Mutating a minibinder against a Novosphingobium CENP-V/GFA protein

The target was a CENP-V/GFA domain-containing protein from an unclassified Novosphingobium, possibly just one domain of it, and the binder was a helical minibinder of 68 residues. All structures and binding outcomes here were predicted by computer, and none was measured in an experiment.

Target sequence: MRILQGSCLCGACTYEVEDDFEYALICHCSQCRRATGAGSKPFAGIRAERLRVHAPERLLRYGESGESGEGERGSHDGHCARCGSLLFSLVRKQRYVHVTLGTLLDSPTIRPSAHIFAGSKADWDPICDGLPMFDAFPPD

Starting design: QTLVERLFNMSLKRLRAALDAFEKRHPDFAEEVRETREAADHEAGSPAQAHTIIAIDLMVLERRQARR

A model of the two together, with the target as the first chain:
Amino acid sequence: MRILQGSCLCGACTYEVEDDFEYALICHCSQCRRATGAGSKPFAGIRAERLRVHAPERLLRYGESGESGEGERGSHDGHCARCGSLLFSLVRKQRYVHVTLGTLLDSPTIRPSAHIFAGSKADWDPICDGLPMFDAFPPD
Amino acid sequence: QTLVERLFNMSLKRLRAALDAFEKRHPDFAEEVRETREAADHEAGSPAQAHTIIAIDLMVLERRQARR
Repeated sequence: MRILQGSCLCGACTYEVEDDFEYALICHCSQCRRATGAGSKPFAGIRAERLRVHAPERLLRYGESGESGEGERGSHDGHCARCGSLLFSLVRKQRYVHVTLGTLLDSPTIRPSAHIFAGSKADWDPICDGLPMFDAFPPD
Repeated sequence: QTLVERLFNMSLKRLRAALDAFEKRHPDFAEEVRETREAADHEAGSPAQAHTIIAIDLMVLERRQARR
């Protein structure tokens, strides 16, 4: 199994992940845009046990319900505490991890297959790649 | 067309029905289907998040089933 290396900008937080992602998408929701500071979050999903973080004490872990104080036990985002790079998000009670593709140093085999939450896309960030686009969920 | 297009173009109601139908056709995936249903019903913070969970998981499950 090929192993991919990933890193934050400053190098303090690094990880390894198997090159066996189950899905890859580009999310345009407001949360993803604000968490990355970009027009979207390209990410790939895999079972969380397939990712190994080398120095997890150097992470800043931020949860959607951070107000509840359950971040490390529930779904949350993993940022480098030093430079802020968003490396990954643990989702589904941490059974899955979404790797932020921009933090991979090695190219994964998988490619994003669609844009999701495109109804929330920033108007300054045009999509030109020809992939299918989906709103939050389909209108009836 | 593609599996991803079919699933993401379904309504949430249709996705829930498709998940139930998948379980009936493939009872050996029943545990994975229960995990998906629980996440959509009890972990999703919105109907949009529930839709995304089910669409992604059905996409993954259909691909796994086809490969065995």

The binder's fourth helix ran across the site. At its beginning, Pro47, Ala48 and His51 lay against target Phe137, with Ala48 also reaching target Phe117. Further along, Ile56 and Val60 rested on target Tyr23, while Asp57 and Arg64 formed salt bridges with target Arg92 and Glu22, respectively. The binder's third helix faced a basic patch, pairing Glu35 with target Arg47 and Glu43 with target Arg95. Its first helix set Phe8 against target Ile116 and Phe134.

Each design was made by mutating the binder of the current lead, the best design up to that point, and was compared with it.

Design 1. With glutamate 35 to proline, predicted affinity was lower than the current lead's. In the third helix, Glu35 had paired with target Arg47, whereas proline merely rested against target Arg95. Binder Glu43 also lost its contacts with target Lys93 and Arg95. Proline has no charge and cannot donate a backbone hydrogen bond, so it probably cost both charge pairing and helix stability.

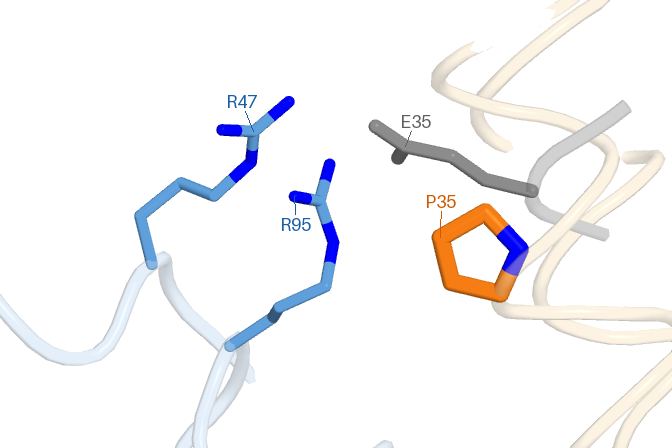
Glutamate 35 to proline near target Arg47 and Arg95, with the old side chain gray, the new one orange and target residues blue. The close-ups each come from a single predicted structure, whose polar contacts are dashed; the discussion ignores those that don't recur across predictions.

Design 2. For proline 47 to tyrosine with valine 60 to arginine, the computed result was a loss of binding. Tyr47 kept the contact with target Phe137 and added hydrogen bonds to target Asp140 and the backbone of target Pro138. Arg60 paired with target Glu22, but left target Tyr23 and approached the like-charged target Arg92. Binder Arg64 lost its own bridge to that glutamate, so one ion pair may simply have replaced another. Neither mutation could be blamed alone.

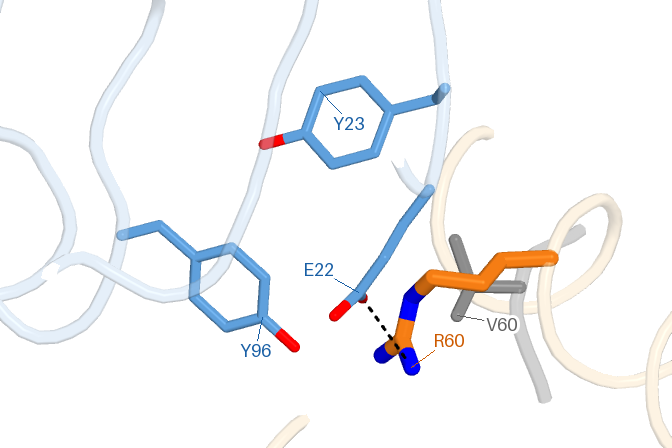
Valine 60 to arginine, with target Glu22, Tyr23 and Tyr96.

Design 3. There was reason to expect that glutamate 5 to glutamine with glutamate 38 to proline made binding much weaker. Glu5 had touched target Pro132, while Glu38 had no consistent partner. The mutant could not be placed reliably on the target, leaving no new contacts to read. A proline disrupting the third helix was a plausible cause, though untested on its own.

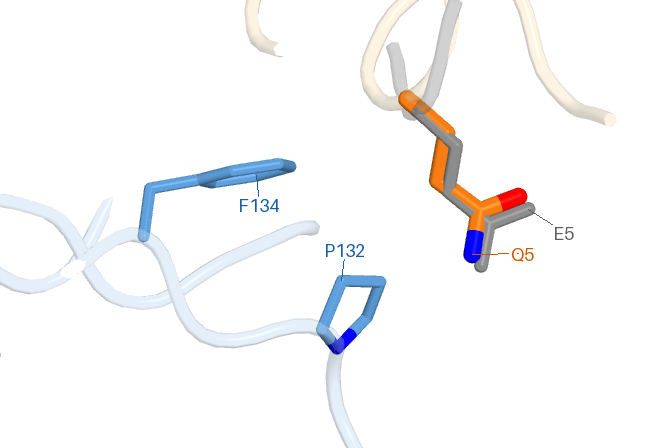
Glutamate 5 to glutamine, with target Pro132 and Phe134.

Design 4. When it came to isoleucine 53 to glutamate, predicted binding got worse. In the fourth helix, Ile53 had lain against target Arg92, and glutamate made a salt bridge with it instead. Binder Glu38 gained a bridge to target Lys93, but binder Glu43 lost its bridge to target Arg95. Since binder Asp57 already paired with target Arg92, a second acid perhaps did not repay the cost of shedding its water.

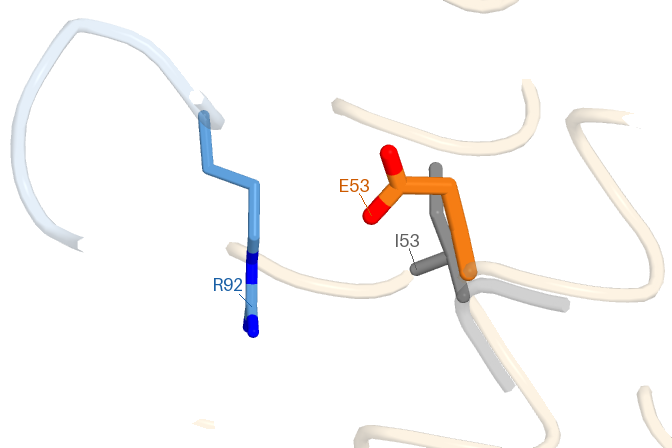
Isoleucine 53 to glutamate, with target Arg92.

Design 5. The mutation was aspartate 28 to glutamate, and the predicted outcome was essentially no change. Neither side chain made lasting contact with the target from this binder loop, so a slightly longer acid had little to alter. The starting design remained the current lead.

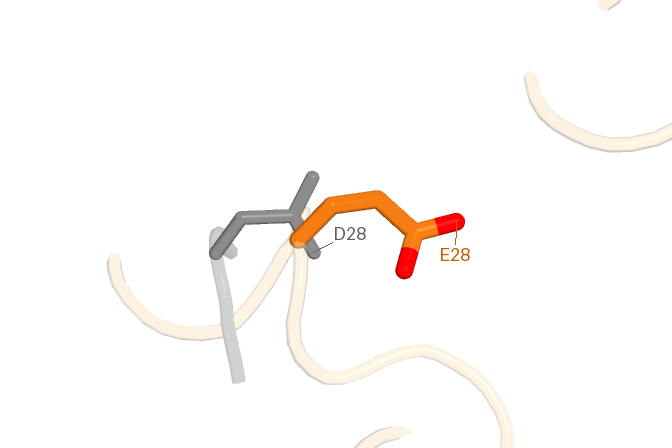
Aspartate 28 to glutamate, with no target residue near enough to draw.

Design 6. Threonine 52 to valine strengthened predicted binding. In the fourth helix, Thr52 had only grazed target Ile116 and Phe117, whereas valine settled against that phenylalanine. Binder Lys13 also gained contact with target Asp140. Valine has nearly the shape of threonine, with a methyl replacing the hydroxyl, and probably suited these nonpolar neighbors better. This design became the current lead.

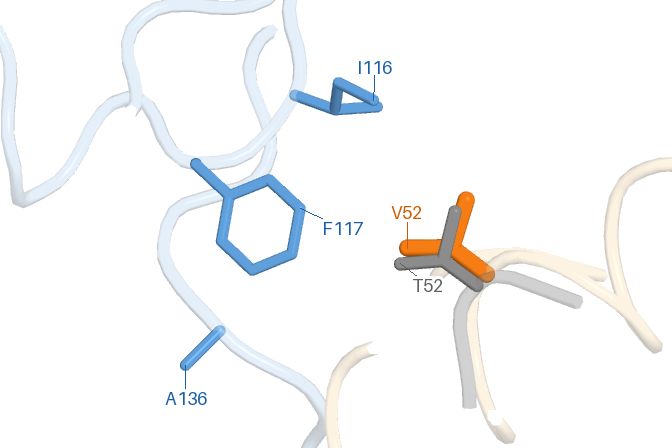
Threonine 52 to valine, with target Ile116, Phe117 and Ala136.

Design 7. Aspartate 28 to glutamate, now tried alongside Val52, left predicted affinity about the same. The loop residue again stayed clear of the target in both forms, and the mutation was not kept.

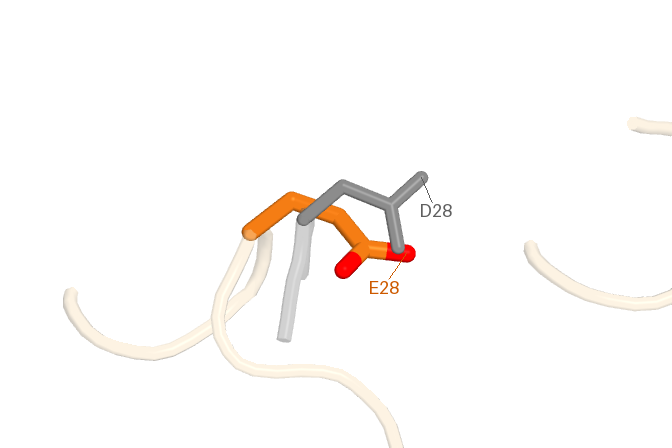
Aspartate 28 to glutamate, without any target residue in drawing range.

Design 8. For glutamate 43 to tyrosine with valine 60 to arginine, the modelled result was a loss relative to the current lead. Glu43 had touched target Arg92 and bridged to target Lys93 and Arg95, but tyrosine found no stable partner. Arg60 kept valine's contacts and hydrogen bonded to target Tyr96, while again sitting near the positive target Arg92. Either the lost acid or the added repulsion could have been responsible.

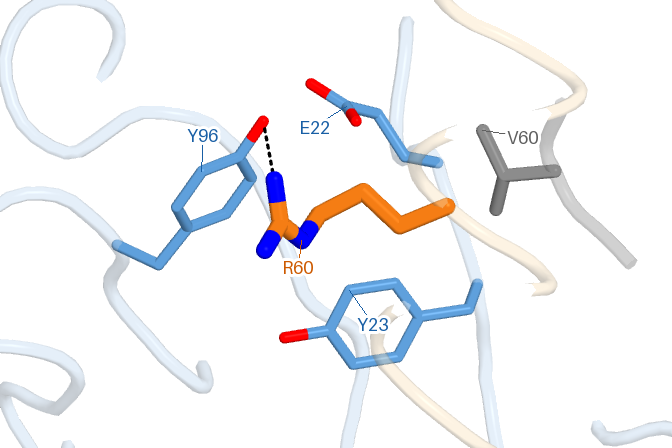
Valine 60 to arginine, shown with target Glu22, Tyr23 and Tyr96.

Design 9. Proline 47 to methionine with valine 60 to arginine was expected to make binding weaker. Methionine touched target Phe137, just as proline had. Arg60 gained a salt bridge with target Glu22 and a hydrogen bond to target Tyr96, but lay near both target Arg47 and Arg92. Repulsion may have outweighed those gains, although proline also suits the start of a helix and its removal may have mattered.

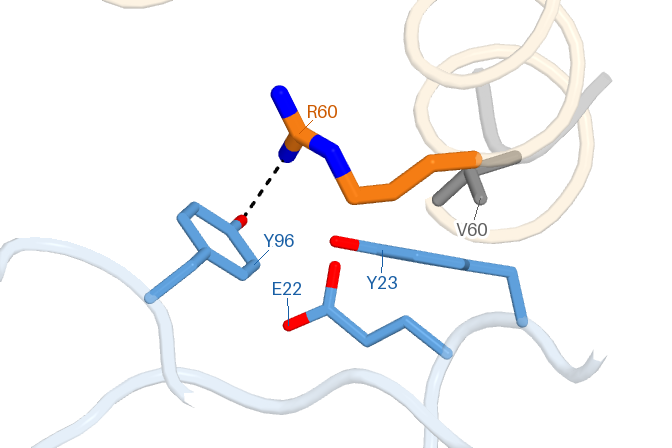
Valine 60 to arginine beside target Glu22, Tyr23 and Tyr96.

Design 10. With leucine 7 to phenylalanine, predicted binding got better. Neither residue made sustained contact with the target from this first-helix position, and the only gain was a distant hydrogen bond from binder Arg64 to target Tyr96. The contacts did not really explain the result, though the ring may have improved the binder's internal packing. Phe7 joined Val52 in the current lead.

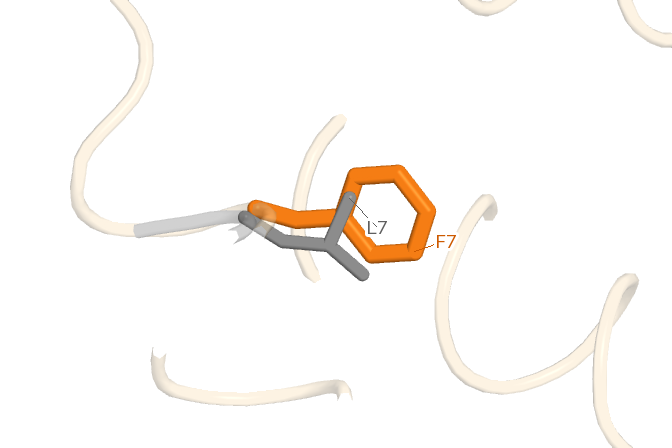
Leucine 7 to phenylalanine, with no target residue close enough to show.

Design 11. Methionine 10 was changed to glutamine, and the outcome was a decline in predicted binding. From the loop after the first helix, Met10 had brushed target Pro138, and glutamine only skimmed that residue and target Phe137. Binder His51 lost its contact with the same proline. A polar amide may have supported this nonpolar corner less well, but the evidence was thin.

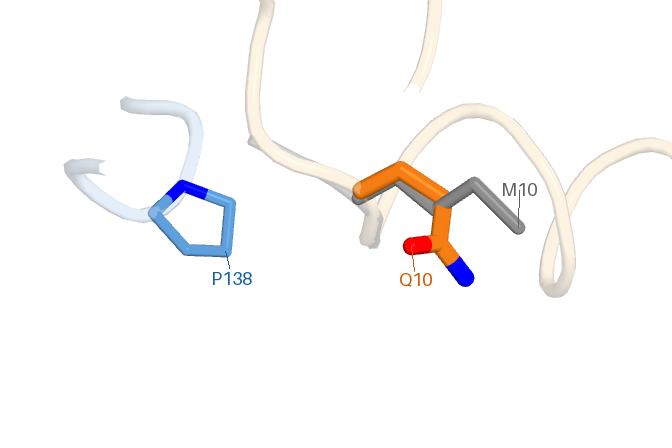
Methionine 10 to glutamine, with target Pro138.

Design 12. Phenylalanine 8 to tryptophan greatly weakened predicted binding. The larger ring kept the contacts with target Ile116 and Phe134 and also reached target Leu25 and Phe137. Elsewhere, binder Lys13, Glu38 and Glu43 lost contacts with target Asp140, Lys93 and Arg92, respectively. Tryptophan may have been too bulky and shifted the binder, a reminder that touching more residues need not mean fitting better.

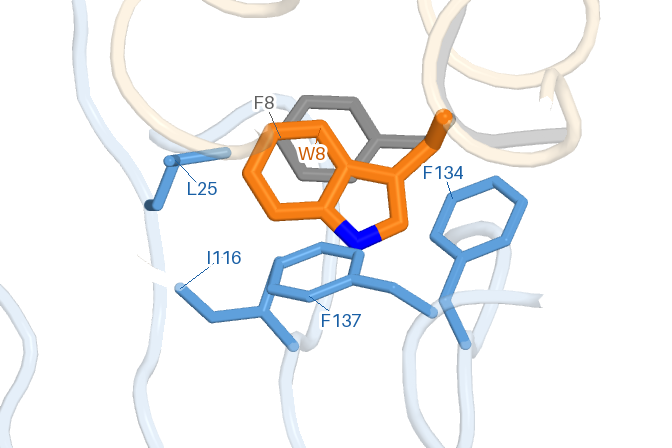
Phenylalanine 8 to tryptophan, with target Leu25, Ile116, Phe134 and Phe137.

Design 13. With proline 47 to isoleucine and isoleucine 53 to valine, computed affinity was far lower. Ile47 failed to hold proline's contact with target Phe137, and the shorter Val53 hardly reached target Arg92. Binder Glu43 also stopped resting against target Arg92 and Lys93. Packing seemed to have loosened at two points on the fourth helix, with each mutation's share unknown.

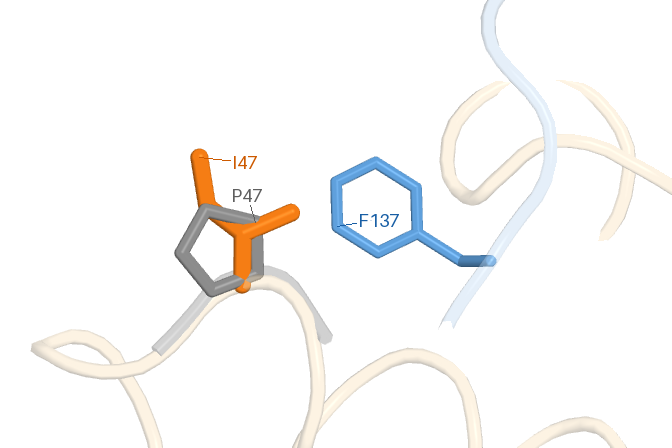
Proline 47 to isoleucine, with target Phe137.

Design 14. For alanine 39 to serine with glutamine 65 to leucine, the result was a gain in predicted binding. In the third helix, Ala39 had scarcely touched target Arg92 and Arg95, whereas serine's small hydroxyl hydrogen bonded to both. Position 65 stayed off the target before and after. The gain came even though binder Glu38 lost its bridge to target Lys93 and binder Arg64 its bond to target Tyr96. Serine was the likelier contributor, but was not tested alone. Both mutations entered the current lead.

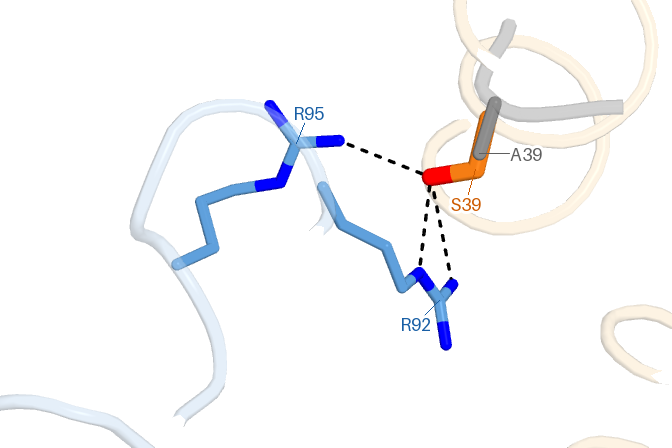
Alanine 39 to serine, with target Arg92 and Arg95.

Design 15. Glutamate 43 to arginine was expected to make binding much weaker. Glu43 had lain against target Arg92 and Lys93 and paired with target Arg95. Arginine gave up all of this and only brushed target Ser75, while binder Ser39 lost its hydrogen bond to target Arg92. The basic patch most likely repelled the reversed charge.

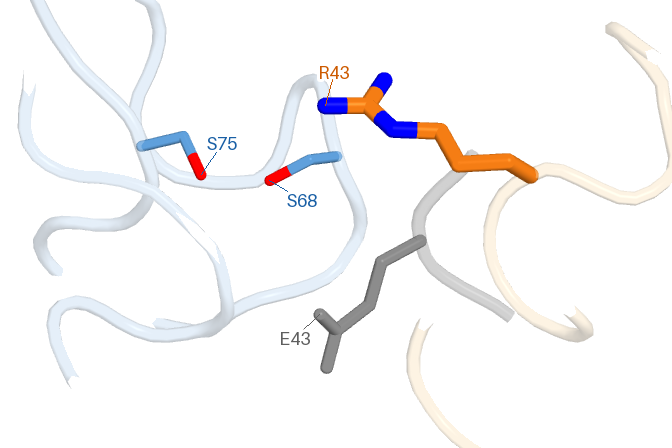
Glutamate 43 to arginine, with the old binder laid onto the new pose and target Ser68 and Ser75 drawn.

Design 16. As for alanine 48 to phenylalanine with histidine 51 to valine, predicted binding got much worse. Phe48 kept alanine's contacts with target Phe117 and Phe137 and added target Ala136. Val51, like histidine, touched target Phe137. The contacts did not account for the drop. Crowding by the new ring and the loss of histidine's broad face were both possible causes.

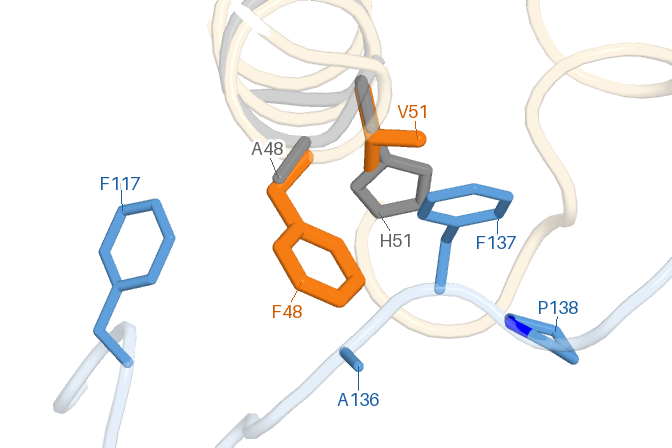
Alanine 48 to phenylalanine and histidine 51 to valine, with target Phe117, Ala136, Phe137 and Pro138.

Design 17. The mutations were phenylalanine 8 to isoleucine and valine 60 to lysine, and the outcome was a steep decline in predicted binding. Ile8 kept target Phe134 but no longer reached target Ile116. Lys60 paired with target Glu22 and hydrogen bonded to target Tyr96, yet sat near the like-charged target Arg92. Binder Glu35 also lost its bridge to target Arg95. Poorer filling at one position and repulsion at the other may both have contributed.

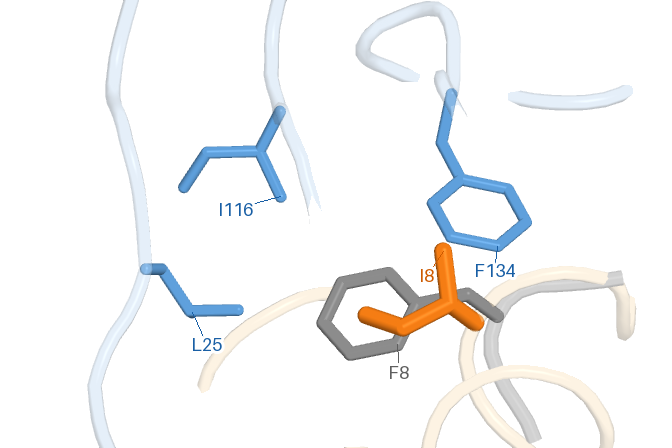
Phenylalanine 8 to isoleucine, with target Leu25, Ile116 and Phe134.

The best overall was design 14, which carried leucine 7 to phenylalanine, alanine 39 to serine, threonine 52 to valine and glutamine 65 to leucine. It was predicted to bind far better than the starting design, with a confidently modelled interface.

Final design: QTLVERFFNMSLKRLRAALDAFEKRHPDFAEEVRETRESADHEAGSPAQAHVIIAIDLMVLERRLARR

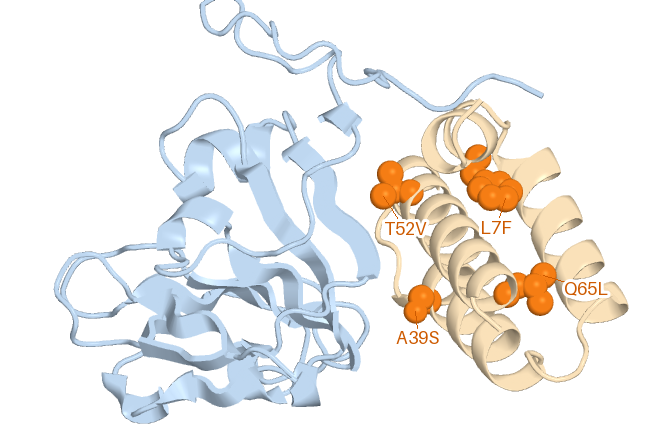
The whole final complex, with the target pale blue, the binder pale orange and side chains that differ from the start as orange spheres.

On the target's nonpolar surface, the predictions favored closely sized side chains: binder Phe8 against target Ile116 and Phe134, and binder Val52 against target Phe117. Binder Pro47, Ala48 and His51 by target Phe137 also seemed worth keeping, as did Ile56, never mutated, on target Tyr23 and Leu25.

Toward target Arg47, Arg92, Lys93 and Arg95, the predictions favored acids at binder positions 35 and 43 and probably a small hydroxyl at 39. Binder Asp57 supplied a further salt bridge, yet isoleucine was preferred to another acid at 53. Away from the interface, phenylalanine was favored at binder position 7, for unclear reasons.

The predictions argued against proline in the third helix, arginine at 43, tryptophan at 8 and glutamine at 10. Every design with a positive charge at 60 also fared worse, though always with a second mutation, so a neutral valine there looked the safer choice.